# Fitting a minibinder to a Dyadobacter YceI-like protein

The target is a lipid/polyisoprenoid-binding YceI-like domain-containing protein from Dyadobacter. The site comprises a helix, its flanking loops, and nearby strand and loop residues.

Target sequence: MKTIASIFRIKQCYTLAIAAGLLFSCTDHQVTRSEFALDSSSTAEWKGYLKTGFFNEGAIAVQSESFTVEGNQVKSGSFVIPVSSIVNFNQPTEELRHALVHHLQSPDFFNMVLHPEVKFDLTSVESFTGSGEGIIAGANYKVHGNLTILGNAHPFSFPAKIEVNGDVFKLEAFAPFDRTIWGMNYATEPGLPDEGSIKPVVDVHLKISGHRK

Starting minibinder, 93 residues: MKEEEIKKLMIEALEKAKEYFKKNPEYLENFDLLEEGDTFYFEDENGNKYYFKITGTPFYGDEGSFEINVYEEKDDKETFLFPQFVFLKKEEK

This is the structural model for those sequences.
């Protein structure tokens, strides 16, 4: 079904000097909208730290069946991040990886039973020319949107490298977030020893690809 | 401590936690019996002393889930090694 590119119309009046019929016509100036879907390989790789430096890392899926590109610009999109897709990379056995993932899905973190999905709703994309530590190499845009975790929506922005080449969309970014802004406060209580303190900021590496529908 | 040694201890600590709760199944039925700071010792094959402390139980005792911190005890001092989430109840297939 989703093979038809979304086309919207911008009405533009052509003023012609003499022909009365042509002066009545405002020809629509069409700007072609295209729909893209993310490839199933699209992920956010995450890394969380204790204050001691001990860390865990893994990934979570990023999905969109449809987002829009107008001309060369990403115009709009809603992206779903299923909590059920969390995986861990660095625990040494499948049992230990499962135990960590189970905890991340619990009320201490994502509370998957009540909030099965994290959501990102794009609000704007603007040109970006910065570089340096914490900014993905080749960053050309800053992405703005609303990130919803635990049902709490907050503005969230990050520099990204975005490429749209024909039918192929790619995005790479470092998009760290402070989980306590969304109310994810486990192990952030003041007075905890370092080995019981999990840093509020989660490091995230977005590895996103998609194709025109 | 080297990465391979830590990984071995993570596995061993899980096995020791399983042994403890198998011998003390009342904790799986009533998580209020566990308190933060409860401490349980084990040794490796070389006689090195380790222990785990319970650090999180309230939600997880109902499912046999616990959070522990694992420490090495050597020369009368304690060194934190790693945290571990222990899940004993549902994933035995």
């Amino acid at each position: 079904m989703k093979t038809i590119a979304s086309i919207f119309r911008i009405k533009q009046c052509y003023t012609l000097a003499i022909a009365a019929g042509l002066l009545f016509s405002c020809t629509d100036h069409q700007v072609t909208r295209s729909e893209f879907a993310l490839d199933s390989s699209s992920t956010a790789e995450w890394k969380g730290y204790l204050k001691t430096g001990f860390f865990n890392e893994g990934a979570i899926a990023v999905q969109s069946e449809s987002f829009t590109v107008e001309g060369n610009q990403v115009k709009s999109g809603s992206f779903v991040i299923p909590v059920s897709s969390i995986v861990n990379f660095n625990q040494p056995t499948e049992e230990l990886r499962h135990a960590l993932v189970h905890h991340l899905q619990s009320p201490d973190f994502f509370n998957m039973v009540l909030h099965p999905e994290v959501k990102f709703d794009l609000t704007s994309v603007e040109s970006f020319t910065g570089s340096g530590e914490g900014i993905i190499a080749g960053a050309n845009y800053k992405v703005h949107g609303n990130l919803t975790i635990l049902g709490n929506a907050h503005p969230f922005s990050f520099p990204a490298k975005i490429e749209v080449n024909g039918d192929v969309f790619k995005l790479e970014a470092f998009a760290p977030f402070d989980r306590t802004i969304w109310g994810m406060n486990y192990a952030t209580e003041p007075g905890l020893p370092d080995e019981g303190s999990i840093k509020p900021v989660v490091d995230v590496h977005l590895k996103i690809s998609g194709h025109r529908k | 401590m080297k990465e391979e040694e830590i990984k071995k201890l993570m596995i061993e600590a899980l096995e020791k936690a399983k042994e403890y709760f198998k011998k003390n199944p009342e904790y799986l039925e009533n998580f209020d019996l566990l308190e933060e700071g409860d401490t349980f010792y084990f040794e490796d094959e070389n006689g090195n002393k380790y222990y785990f402390k319970i650090t999180g139980t309230p939600f997880y005792g109902d499912e046999g889930s616990f959070e522990i911190n694992v420490y090495e005890e050597k020369d009368d001092k304690e060194t934190f090694l790693f945290p571990q989430f222990v899940f004993l109840k549902k994933e035995e297939k």

All structures and binding changes here are a computer model's predictions, not measurements. Each step makes substitutions in the template, the best binder so far. Residues belong to the binder unless identified as the target's.

## Step 1

What does p.Lys7Leu/p.Ile11Leu/p.Phe80Arg do? Helix residues Lys7 and Ile11 touch target Pro92, while strand residue Phe80 rests against target Leu50, Thr52 and Glu195.

Result: The variant scores far below the template and cannot be placed reliably. Arginine may suit the partly nonpolar patch poorly, though the helix substitutions could also matter.

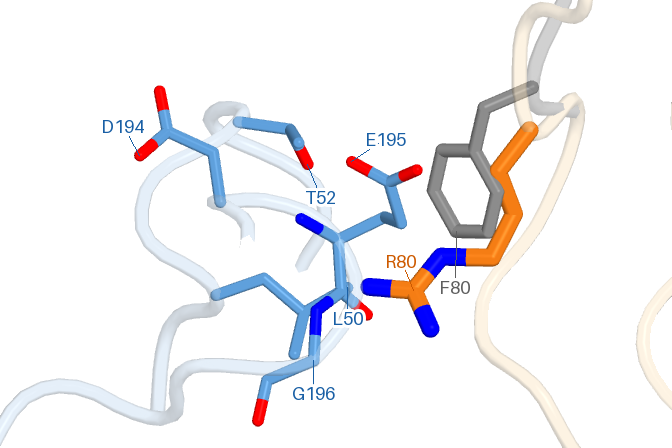
p.Phe80Arg overlaid on the template pose near target Leu50, Thr52 and Glu195, with the old side chain gray, the new orange and target residues blue. Each close-up shows one of several predicted models, with close polar atoms joined by dashes; only those that persist from model to model count as bonds in the text.

## Step 2

How does p.Leu14His/p.Tyr71Glu/p.Pro83Met/p.Glu91Ser fare? Leu14 contacts target Glu95 and Leu96, Tyr71 hydrogen-bonds to target Glu195, and Pro83 meets target Leu50 and Phe54. Glu91 has no lasting contact.

Result: The predicted effect is strongly negative, with no dependable pose. One possible cause is repulsion between Glu71 and target Glu195.

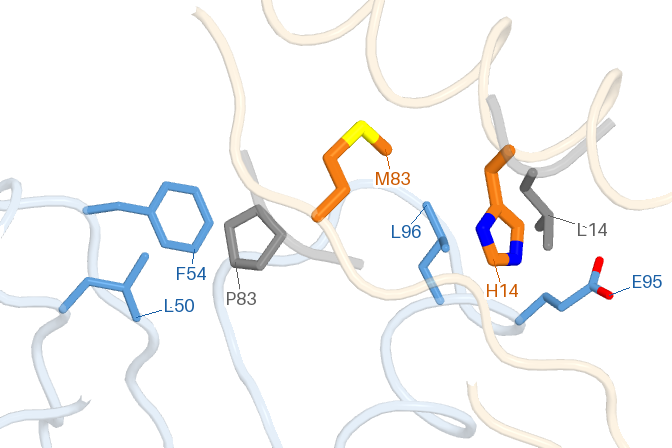
p.Leu14His/p.Pro83Met overlaid on the template pose, with target Leu50, Phe54, Glu95 and Leu96.

## Step 3

What about p.Lys7Met/p.Ile11Leu/p.Phe82Tyr/p.Phe85Glu? Besides the pair touching target Pro92, this changes Phe82, against target Phe54, and Phe85, against target Ala99 and His103.

Result: The set is predicted to be highly damaging, and its placement is uncertain. Burying a carboxylate against the target helix could be costly.

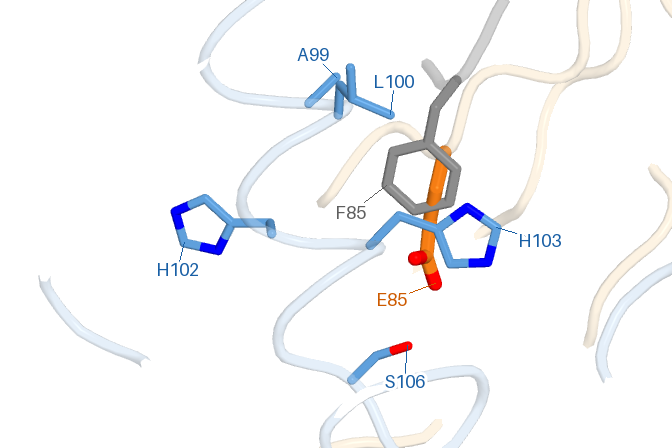
p.Phe85Glu with target Ala99, Leu100 and His103.

## Step 4

What follows from p.Leu14His/p.Phe87Glu? Leu14 lies against target Glu95 and Leu96, and strand residue Phe87 against target Ala99 and His102.

Result: This is a better predicted binder and becomes the template. His14 keeps leucine's partners, while Glu87 adds hydrogen bonds to target His98 and His102. Glu67 stops packing against target Tyr186. Pairing a carboxylate with histidines plausibly helps, although neither substitution is tested alone.

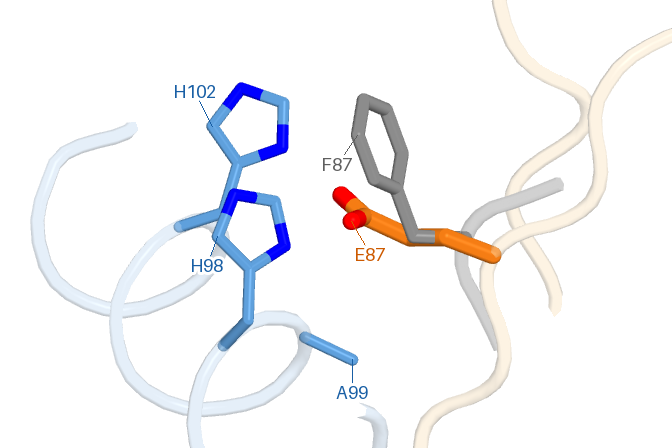
p.Phe87Glu with target His98, Ala99 and His102.

## Step 5

What does p.Glu63Asp/p.Glu87Ile change? Loop residue Glu63 grazes target His102, and Glu87 hydrogen-bonds to target His98 and His102.

Result: The pair is expected to reduce affinity sharply. No reliable pose emerges, perhaps because isoleucine's side chain cannot hydrogen-bond to the histidines.

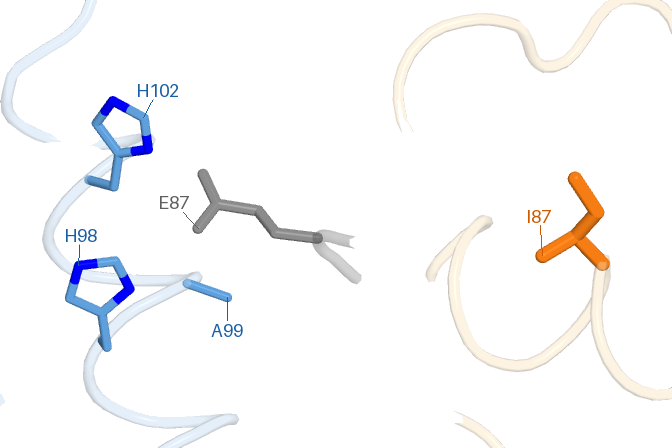
p.Glu87Ile overlaid on the template pose, with target His98, Ala99 and His102.

## Step 6

How does the third strand respond to p.Glu67Ile/p.Ile68Ala/p.Asn69Leu? Glu67 hydrogen-bonds to target Tyr186, Asn69 brushes target Glu195, and Ile68 has no regular target partner.

Result: It is a much poorer predicted binder, with an unresolved interface. Losing polar groups may matter, or the small alanine may loosen the binder's fold.

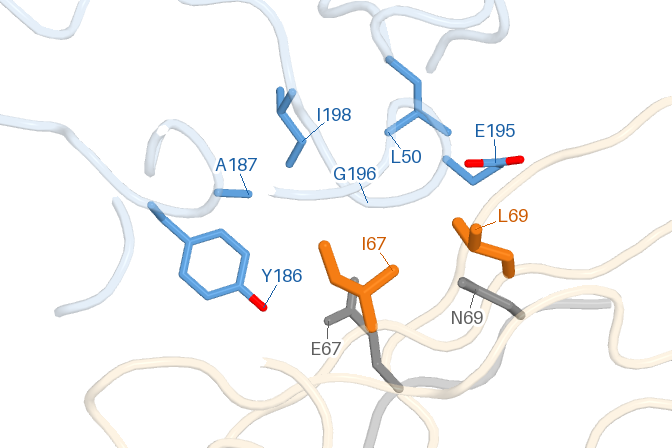
p.Glu67Ile/p.Asn69Leu with target Tyr186 and Glu195.

## Step 7

What happens with p.Phe85Leu/p.Glu87Arg? Phe85 contacts target Ala99 and His103, while Glu87 bonds to target His98 and His102.

Result: The design scores far below the template and lacks a trustworthy pose. Arginine probably cannot replace glutamate as a hydrogen-bond acceptor, and leucine offers less packing surface.

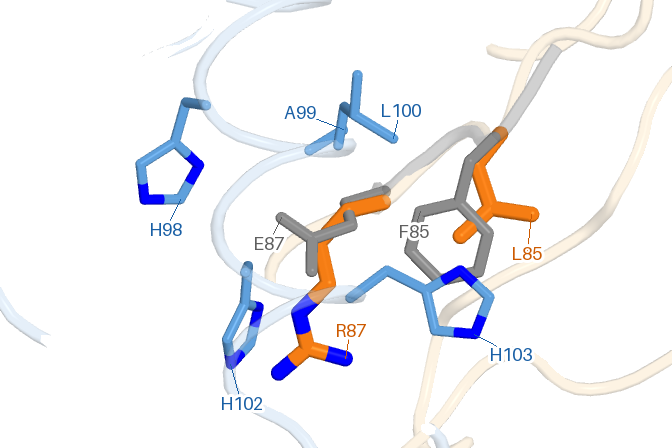
p.Phe85Leu/p.Glu87Arg overlaid on the template pose, with target His98, Ala99, His102 and His103.

## Step 8

What is the effect of p.Phe80Gln/p.Leu81Asn? Phe80 covers target Leu50, Thr52 and Glu195, and Leu81 skims target Phe54.

Result: A large drop in affinity is expected. Asn81 reaches target Glu195, but Gln80 disengages, and hydrogen bonds to target His98, Tyr186 and Glu195 disappear. The phenyl ring may help seat the whole sheet.

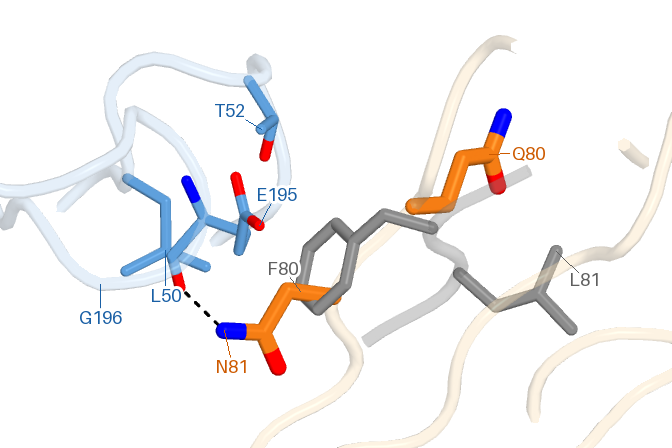
p.Phe80Gln/p.Leu81Asn with target Leu50, Thr52 and Glu195.

## Step 9

How does p.Lys7Ile/p.Pro83Phe compare? Lys7 touches target Pro92, and Pro83 sits against target Leu50 and Phe54.

Result: The predicted effect is strongly negative. Ile7 keeps its contact, but Phe83 loses target Phe54, and Glu87 stops packing against target His102. Replacing compact proline with a bulky ring may shift the strand.

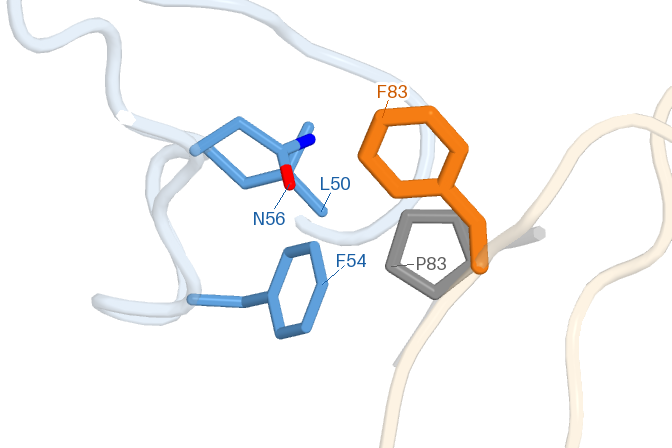
p.Pro83Phe with target Leu50, Phe54 and Asn56.

## Step 10

What comes of p.Gly56His/p.Glu67Ile/p.Gln84Ile/p.Val86Met? Glu67 bonds to target Tyr186 and Gln84 contacts target Leu96, while Gly56 and Val86 lack steady target partners.

Result: The combination is predicted to be advantageous and is carried forward. His56 and Ile67 lightly touch target Tyr186, Ile84 grazes target Leu96, and Met86 stays unengaged. Phe85 trades target His103 for Gln91, Met10 loses target Phe54, and Pro83 loses target Leu50. These mixed shifts do not clearly explain the gain.

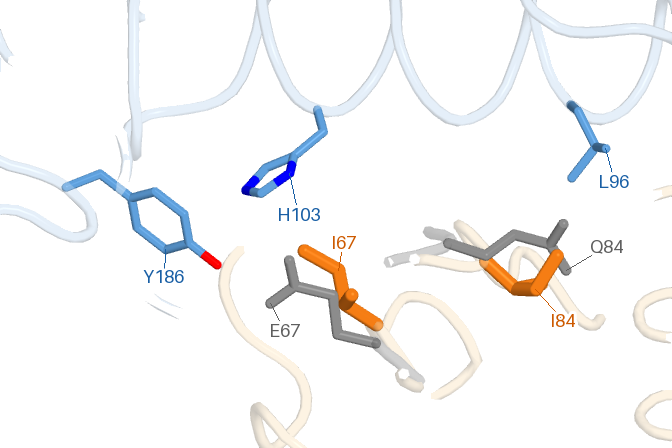
p.Glu67Ile/p.Gln84Ile with target Leu96, His103 and Tyr186.

## Step 11

What about p.Ile67Asn/p.Phe80Leu? Ile67 just reaches target His103 and Tyr186, while Phe80 spans target Leu50, Thr52 and Glu195.

Result: This is a poorer predicted binder. Leu80 misses target Leu50 and, amid other rearrangements, Phe85 loses target Gln91 and Leu100. Hydrophobicity alone may be insufficient at position 80.

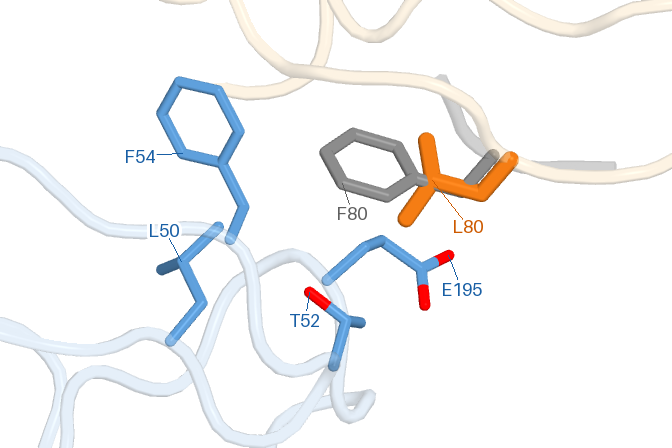
p.Phe80Leu with target Leu50, Thr52 and Glu195.

## Step 12

How does p.Lys7Trp/p.Tyr71His fare? Lys7 meets target Pro92, and Tyr71 both contacts and hydrogen-bonds to target Glu195.

Result: It scores below the template. Trp7 adds contact with target Asn90, but His71 loses the hydrogen bond, probably because histidine is shorter than tyrosine.

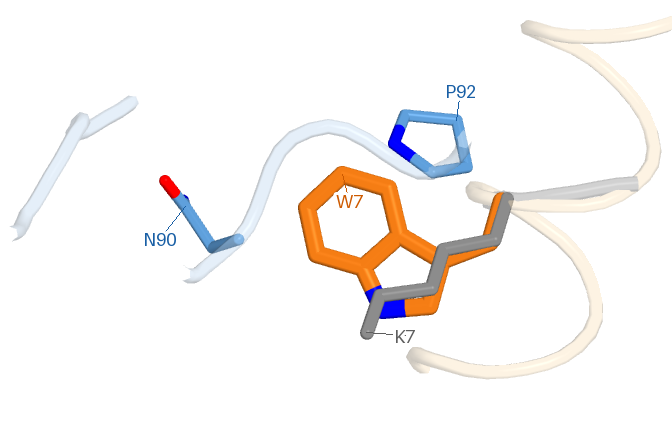
p.Lys7Trp with target Asn90 and Pro92.

## Step 13

What does p.Lys7Arg/p.Asn69Leu/p.Glu87Lys do? Lys7 touches target Pro92, Asn69 brushes target Glu195, and Glu87 bonds to target His98 and His102.

Result: The set is expected to reduce affinity. Arg7 keeps its partner and Leu69 settles against target Glu195, but Lys87 disengages. Losing the histidine bonds is the likeliest cause.

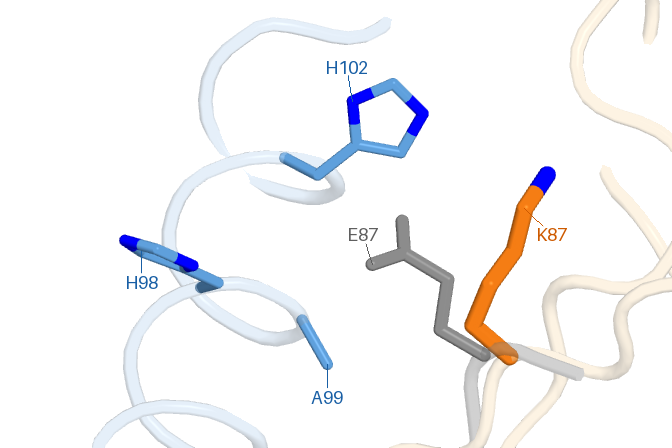
p.Glu87Lys with target His98, Ala99 and His102.

## Step 14

What follows from p.Phe80Gly/p.Ile84Thr/p.Glu87Arg? Along the fourth strand, Phe80 covers the target Leu50 patch, Ile84 skims target Leu96, and Glu87 engages target His98 and His102.

Result: These substitutions are predicted to be severely damaging, leaving no credible pose. Removing both the ring and the carboxylate probably frees the strand at each end.

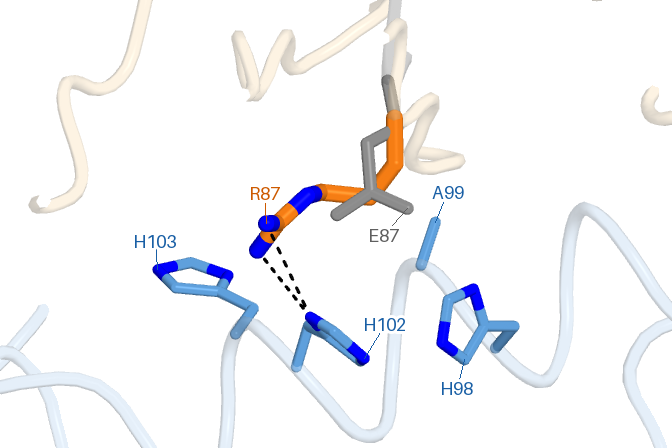
p.Glu87Arg with target His98, Ala99 and His102.

## Step 15

What happens with p.Lys23Glu/p.Leu34Ile/p.Glu73Val? These residues, in a helix, loop and strand respectively, make no lasting target contact.

Result: The variant scores above the template and replaces it. The new residues also stay unengaged, yet Phe59 gains contact with target Ser106, and Glu63 and Ser65 hydrogen-bond to target His102. The effect appears indirect, and its cause is unclear.

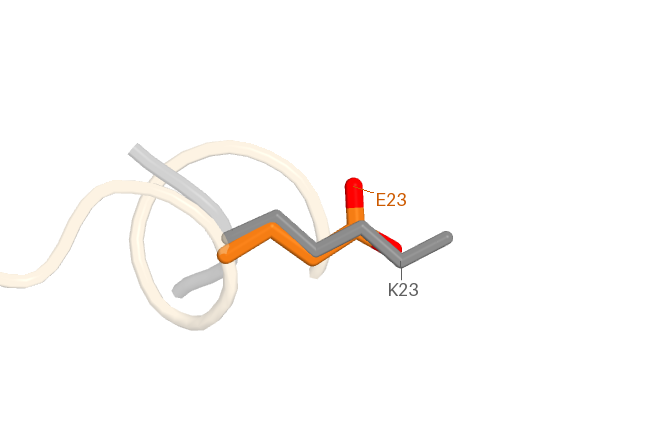
p.Lys23Glu, with no target residue near enough to draw.

## Step 16

How does p.Tyr60Trp/p.Leu81Phe/p.Phe82Leu compare? Loop residue Tyr60 hydrogen-bonds to the backbone of target Gln105 and Ser106. Phe82 rests on target Phe54, which Leu81 only grazes.

Result: It is a far poorer predicted binder. Trp60 bonds to target His102 instead, positions 81 and 82 lose target Phe54, and Tyr71 stops packing against target Glu195. Tryptophan's broader contacts apparently cannot offset these losses.

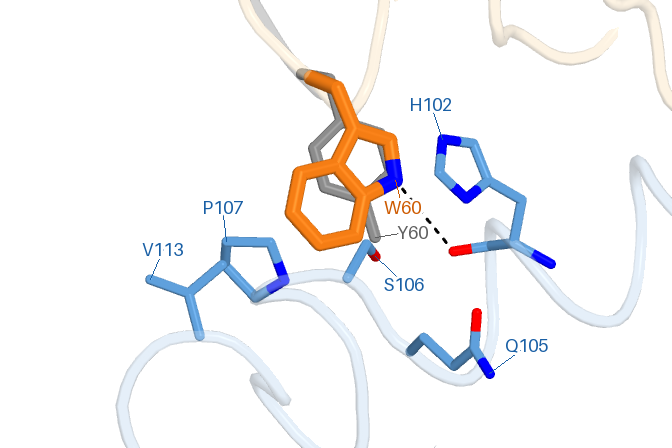
p.Tyr60Trp with target His102, Gln105, Ser106 and Val113.

## Which design scores highest?

The step 15 design, combining the substitutions of steps 4, 10 and 15, scores far above the start and has a confidently predicted interface.

Final sequence: MKEEEIKKLMIEAHEKAKEYFKENPEYLENFDLIEEGDTFYFEDENGNKYYFKITHTPFYGDEGSFIINVYEVKDDKETFLFPIFMELKKEEK

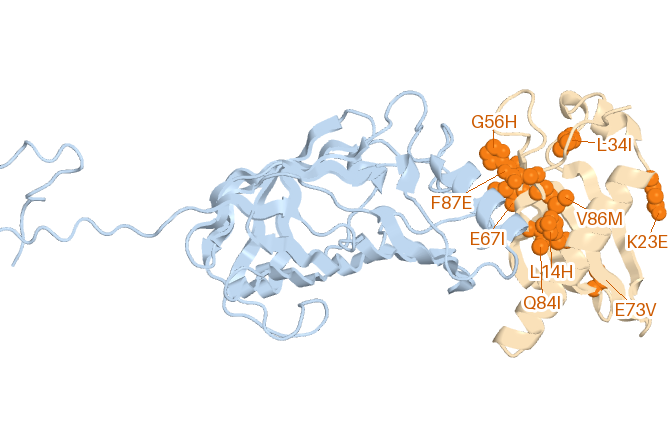
The final complex, with the target pale blue, the binder pale orange and side chains that differ from the start as orange spheres.

## What does this target want from a binder?

Because substitutions come in groups, individual preferences are inferences. The predictions favor hydrogen-bond acceptors facing target His98 and His102, chiefly Glu87, supported by Glu63 and Ser65. They also favor nonpolar rings along the fourth strand: Phe80 on target Leu50 and Thr52, Phe82 and compact Pro83 on target Phe54, and Phe85 on target Ala99 and Leu100.

The favored design keeps Tyr71 bonding to target Glu195 and Tyr60 to the backbone of target Gln105 and Ser106. Its helix sets Lys7, Met10 and Ile11 against target Pro92, with His14 and a Lys18 salt bridge at target Glu95.

The predictions disfavor positive or nonpolar residues at 87, non-aromatic replacements at 80, 82 and 85, extra bulk at 83, and shorter or acidic side chains at 71.